# Minibinder variants against a phage gp6-like head-tail connector protein

Target, a phage gp6-like head-tail connector protein from Bacilli (possibly one domain of it): MEQELLIEFKNRMHISHSAEDANLLMIIKASVDDIKHKCSLATLEDNNRAIELVLERSRYVYNDSVEFFDENFRSQLTSVGLESVLGGFADETKV

Starting binder, 64 residues: SREEREFDAALTALLKWAKGQGKDFLKDAVKILERLAKRKAGVQTPSQKVKFAAAIARIKKMAQ

Predicted complex (target, then binder):
Amino acid sequence: MEQELLIEFKNRMHISHSAEDANLLMIIKASVDDIKHKCSLATLEDNNRAIELVLERSRYVYNDSVEFFDENFRSQLTSVGLESVLGGFADETKV
Amino acid sequence: SREEREFDAALTALLKWAKGQGKDFLKDAVKILERLAKRKAGVQTPSQKVKFAAAIARIKKMAQ
Repeated sequence: MEQELLIEFKNRMHISHSAEDANLLMIIKASVDDIKHKCSLATLEDNNRAIELVLERSRYVYNDSVEFFDENFRSQLTSVGLESVLGGFADETKV
Repeated sequence: SREEREFDAALTALLKWAKGQGKDFLKDAVKILERLAKRKAGVQTPSQKVKFAAAIARIKKMAQ
């Protein structure tokens, strides 16, 4: 999971070298932990919305802007968290 | 029934999750939950409607 996230993150940031990989991996690990906590998730497996939030938070950290992440993504963080705790009840396809 | 127990468990998890959230998150959660309550009204029992409305009201109070 985290190695796959590192590859995807480097692609999005257009980073073609490996000189920063240890630092980037540390950023990604912190983002994984933060998203799992805020959204009450045990795992990111098969949760593309949560994976996107991890990558976006990591981008904010990399650009020295992480203090703005929560405000800018509050709606998405809240939605993912609610879906996690409500399960199928929150699924709009079950109206 | 199993469906009623699953609904009750989801509300318990929702309230537990809400206690761990900051007020700005709770305000956004209320907006989403009220929309969901309107969309689900046609498929809920009267008891489920009352329980869901009460849960939203509790979260609103936490958000104040």

The site ran along a helical stretch of the target, from polar Arg74, Ser75, Thr78 and Ser79, through hydrophobic Leu82, Val85, Leu86 and Phe89, to a loop bearing Glu92. The binder met it mainly with the first two of its three helices. Nothing was measured: all structures and outcomes here came from structure prediction. Each trial was made from, and compared with, the best design so far, called the baseline.

Trial 1. A13K+I32Q was predicted to bind far better and became the baseline. On binder helix 1, Lys13 rested against target Val85, which alanine had only grazed. On helix 2, Gln32 kept isoleucine's contacts with target Thr78, Ser79 and Leu82 and added a hydrogen bond to the Ser75 backbone. An amide plausibly suited this partly polar surface, but the trial did not separate the two mutations.

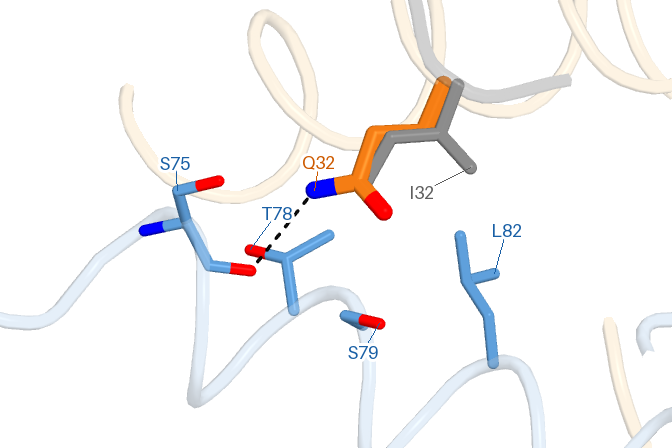
I32Q, with the old side chain in gray, the new one in orange, and target Ser75, Thr78, Ser79 and Leu82 in blue. Each close-up shows one of several predicted models, with close polar atoms joined by dashes; the description keeps to bonds found in a majority of the models.

Trial 2. With D28I, the design was predicted to bind far worse. Asp28 on binder helix 2 had lain against target Arg74, and isoleucine reached Ser75 and Thr78 as well. The wider contact probably could not compensate for replacing a carboxylate with hydrocarbon beside a positive charge and two hydroxyls.

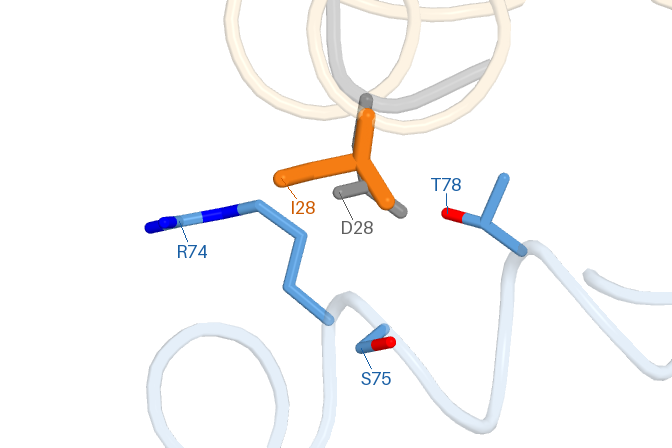
D28I beside target Arg74, Ser75 and Thr78.

Trial 3. L14K was predicted to bind much worse. Leu14 on binder helix 1 had nestled against target Val85 and Leu86. The lysine variant could not be placed reliably on the target, so its contacts were unknown, but the cost of burying a charge in that hydrophobic patch was a likely cause.

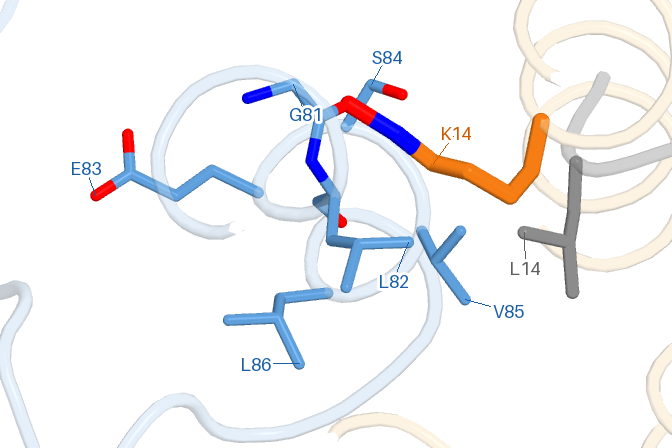
L14K with the target stretch from Gly81 to Leu86.

Trial 4. The L33H variant was predicted to bind worse. Leu33 on binder helix 2 had touched target Leu82, whereas histidine made no consistent target contact. Elsewhere, binder Asp28 gained contact with target Thr78, and binder Arg39 lost its salt bridge to target Glu92. A polar ring was presumably a poor replacement for leucine in this nonpolar setting.

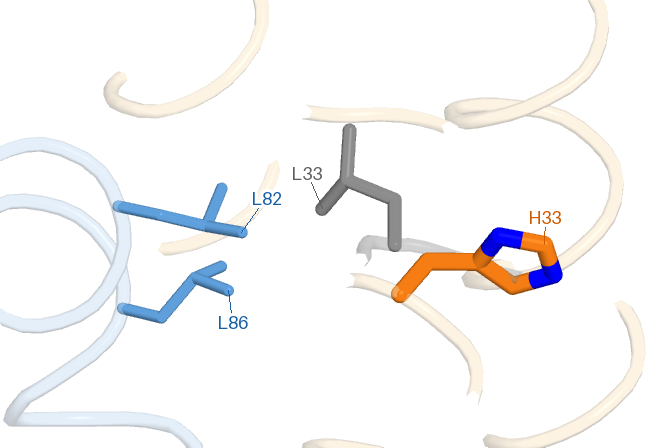
L33H near target Leu82 and Leu86.

Trial 5. Q32V was predicted to bind far worse than the baseline. Binder Val32 retained only target Leu82, giving up Thr78, Ser79 and the hydrogen bond to the Ser75 backbone. Valine appeared too short to span this part of the site, and its side chain could not form hydrogen bonds.

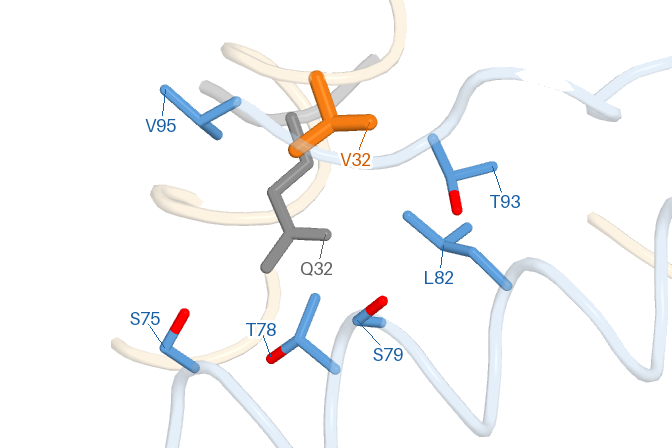
Q32V with target residues including Ser75, Thr78, Ser79 and Leu82.

Trial 6. D28E was predicted to bind better and was carried forward. Where binder Asp28 had contacted only target Arg74, glutamate also reached Ser75 and Thr78 and hydrogen-bonded to Ser75. Binder Gln32 gained a bond to the backbone of target Ser79. Isoleucine had touched the same three residues, so the benefit probably came from combining reach with a charged, hydrogen-bonding tip.

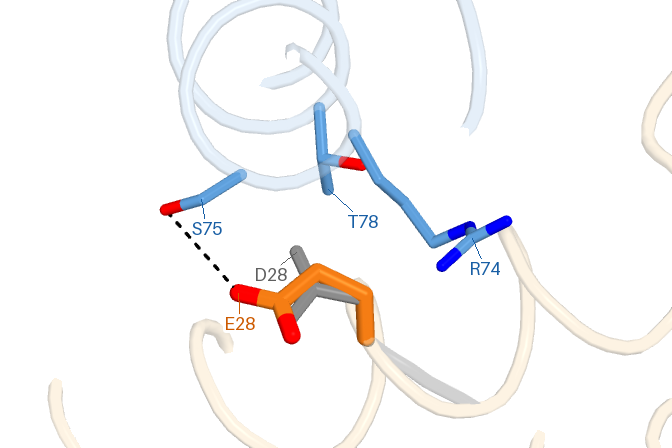
D28E beside target Arg74, Ser75 and Thr78.

Trial 7. Q32R gave a design predicted to bind far worse. Binder Arg32 preserved glutamine's hydrogen bonds to target Ser75 and its contacts with Thr78, Ser79 and Leu82. It added a salt bridge to target Glu92 but lost the bond to the Ser79 backbone. That exchange did not readily explain so large a drop, although fitting a bulky, charged group here may have been costly.

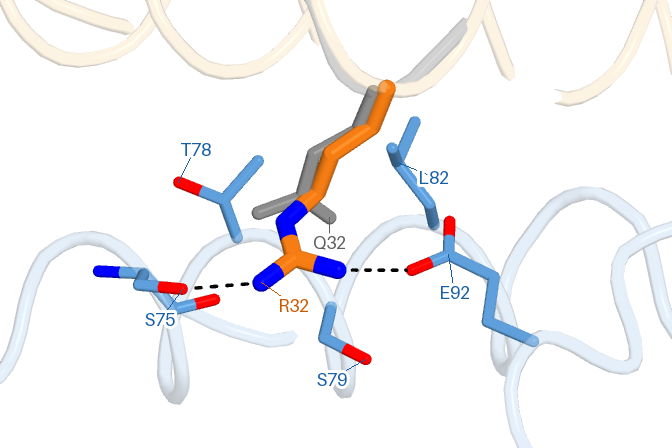
Q32R with target Ser75, Thr78, Ser79, Leu82 and Glu92.

Trial 8. R35K left predicted binding about the same, and the baseline stood. Neither arginine nor lysine at this position on binder helix 2 engaged the target consistently, and the swap preserved the positive charge.

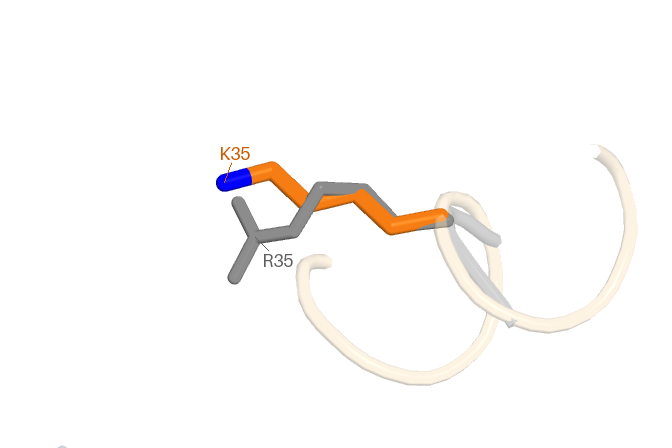
R35K, with no target residue near enough to be drawn.

Trial 9. R39Y was predicted to bind about as well as the baseline and was not kept. On binder helix 2, tyrosine lay against target Glu92 in place of arginine's salt bridge. Binder Arg35 formed a bridge to that glutamate instead, possibly compensating, while binder Lys40 lost its hydrogen bond to the backbone of target Phe89.

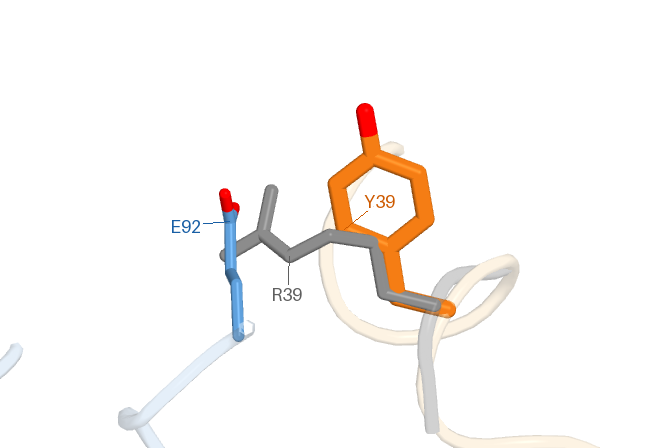
R39Y next to target Glu92.

Trial 10. With L33W, the binder was predicted to bind much worse. Tryptophan contacted target Leu86 instead of Leu82, and the interface rearranged around target Phe89, which lost binder Leu36 and Lys40 and met binder Glu6 and Ala10. The large indole may have pushed helix 2 away from that end of the site. Neither ring tried here reproduced leucine's fit.

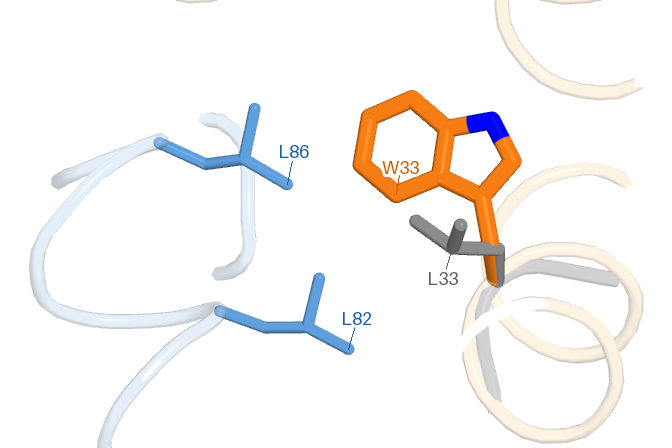
L33W near target Leu82 and Leu86.

Trial 11. D24Q made little difference to predicted binding and was not retained. Both side chains, on binder helix 2, leaned on target Arg74, although binder Trp17 lost contact with target Gly81 in the variant. A negative charge at binder position 24 therefore seemed dispensable.

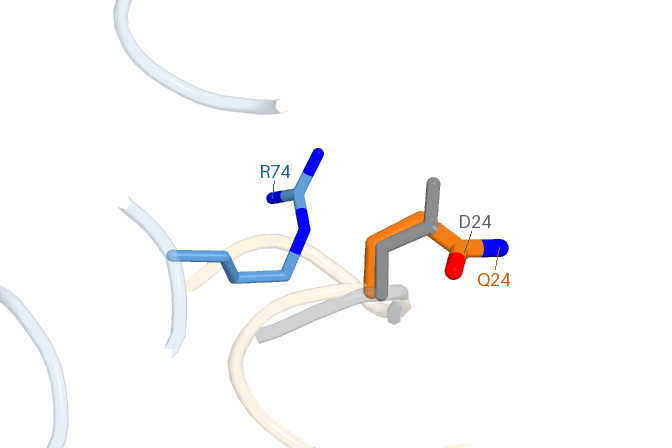
D24Q beside target Arg74.

Trial 12. Predicted binding was essentially unchanged by V43I, so valine stayed. Either residue in this binder loop touched target Val95. The extra carbon found no new partner, and binder Lys40 lost its hydrogen bond to the backbone of target Phe89 without evident cost.

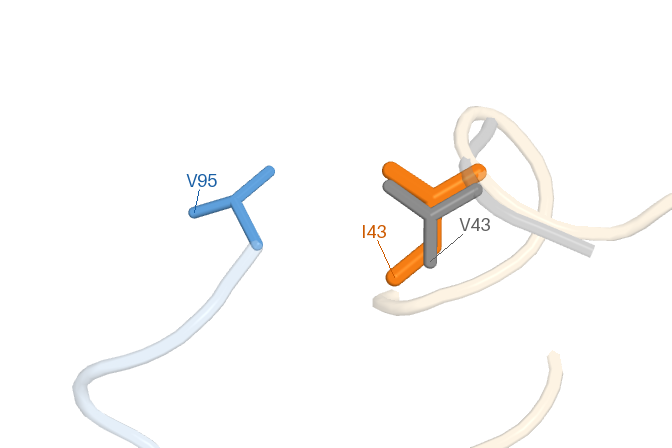
V43I next to target Val95.

Trial 13. E28D+K40A was predicted to bind worse. Binder Asp28 kept target Arg74 and hydrogen-bonded to Thr78, but no longer reached Ser75. Lys40 on binder helix 2 had lain against target Phe89 and bonded to the backbones of Phe89, Asp91 and Lys94, whereas alanine merely brushed Glu92. Binder Gln32, Leu36 and Arg39 also lost interactions with target Ser79, Phe89 and Glu92, respectively. Reversing D28E probably contributed, leaving the effect of K40A uncertain.

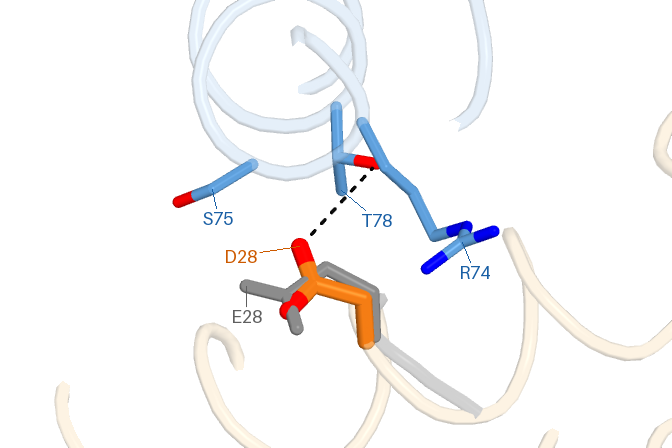
E28D beside target Arg74, Ser75 and Thr78.

Trial 14. The A29L variant was predicted to bind much like the baseline and was set aside. Ala29 on binder helix 2 had skimmed target Thr78 and Leu82, and leucine settled against Thr78. Binder Trp17 gained target Ser40, while binder Phe25 left target Asp70, Arg74 and Leu77 for Thr78. These gains and losses may have cancelled.

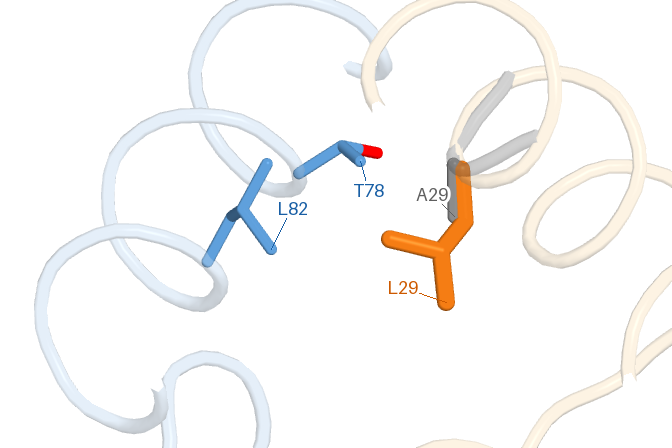
A29L near target Thr78 and Leu82.

Trial 15. Q32L was predicted to bind worse. Binder Leu32 covered target Thr78, Ser79 and Leu82 as glutamine had, but made none of its hydrogen bonds to Ser75 and Ser79. Because the side chains were similar in size, this suggested that the amide itself mattered.

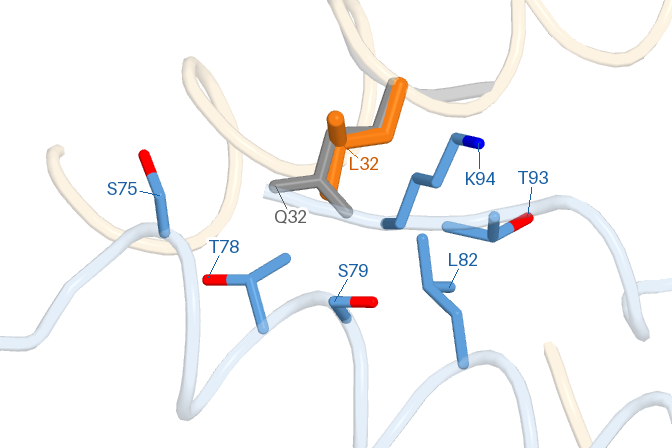
Q32L with target residues including Ser75, Thr78, Ser79 and Leu82.

Trial 16. With Q21L, the design was predicted to bind better, making it the new baseline. This binder loop residue only grazed target Lys38 before and after, so its own contacts did not explain the gain. Binder Trp17 newly contacted target Ser40 and Thr78, suggesting that leucine might have acted indirectly by positioning the tryptophan.

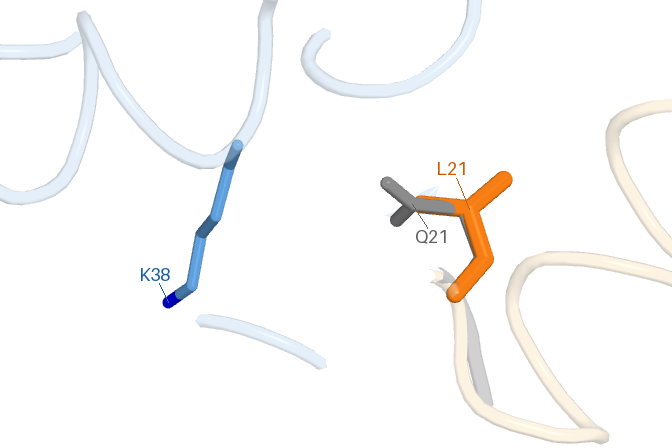
Q21L near target Lys38.

Trial 17. R39A had no appreciable effect on predicted binding and was not adopted. Binder Arg39 had touched target Glu92 and formed a salt bridge with it, while alanine had no lasting target contact. Together with R39Y, this implied that the bridge added little, as is common for ion pairs exposed to water.

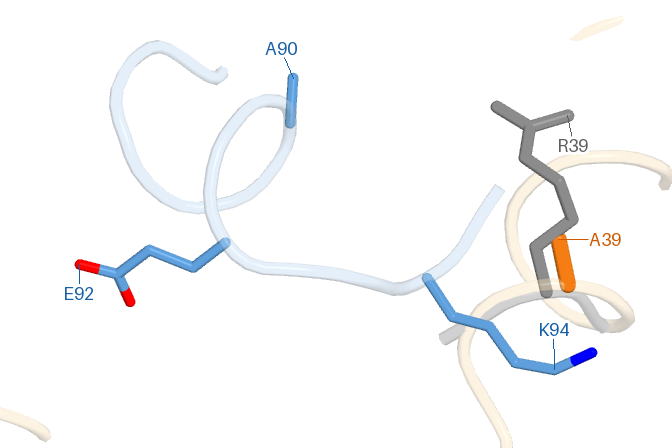
R39A with target Ala90, Glu92 and Lys94.

Trial 18. K13N was predicted to bind about equally well, and lysine remained. Binder Asn13 kept the contact with target Val85, so neither lysine's charge nor its full length seemed necessary. Given the sensitivity of binder position 32, I32Q was the likelier source of the gain in trial 1, although Ala13 was never retested.

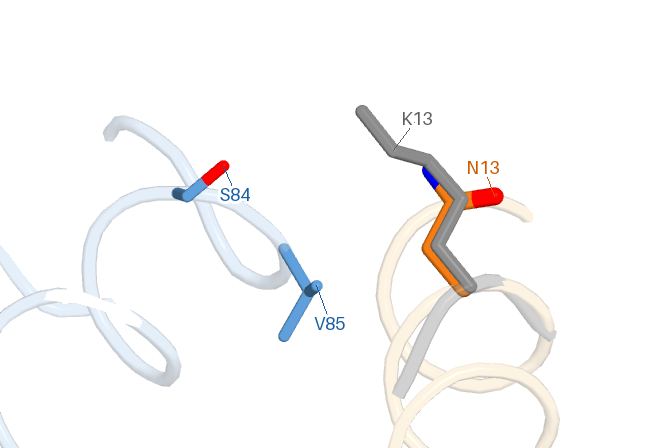
K13N beside target Ser84 and Val85.

Trial 19. After L14V, predicted binding stayed about level, and the baseline was unchanged. Binder Val14 maintained leucine's contacts with target Val85 and Leu86. Set against L14K, this suggested that hydrophobic character mattered more here than exact size.

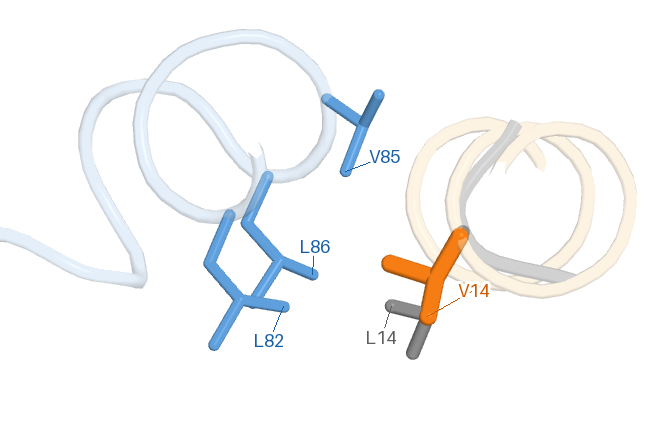
L14V with target Leu82, Val85 and Leu86.

The best design came from trial 16. It carried A13K+Q21L+D28E+I32Q and was predicted to bind far better than the start, with a confidently modelled interface.

Final binder: SREEREFDAALTKLLKWAKGLGKDFLKEAVKQLERLAKRKAGVQTPSQKVKFAAAIARIKKMAQ

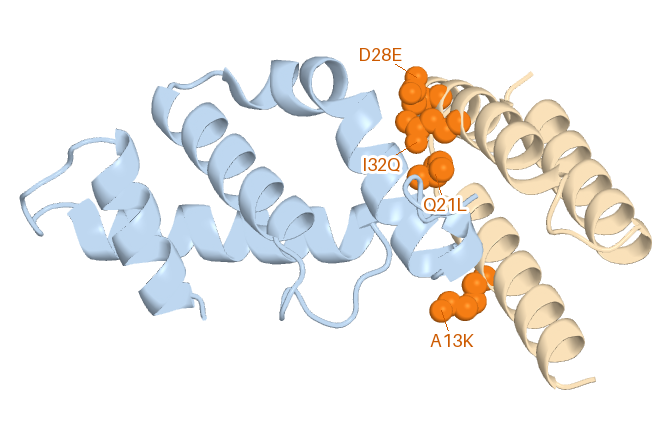
The final complex, with the target in pale blue, the binder in pale orange and the side chains changed by A13K+Q21L+D28E+I32Q as orange spheres.

Opposite the target's polar stretch from Arg74 to Ser79, the predictions favored side chains with both reach and hydrogen-bonding groups. Binder position 28 did best with glutamate, although its bond to target Ser75 was absent from the final model. Binder position 32 did best with glutamine, which bonded to the target backbone while also touching Leu82.

Over the target's hydrophobic stretch, the predictions favored leucine or valine at binder position 14 and leucine at 33. Leucine was also preferred at loop position 21, perhaps as support for binder Trp17. That tryptophan and binder Phe7, Ala10, Phe25 and Leu36 supplied further nonpolar contact but were never varied, and binder Lys40 was never changed alone. Binder positions 13, 24, 29, 35, 39 and 43 tolerated the single mutations tried. The changes to avoid in the binder, according to the predictions, were a charged lysine at 14, hydrocarbon side chains at 28 or 32, arginine at 32, and polar or bulky rings at 33.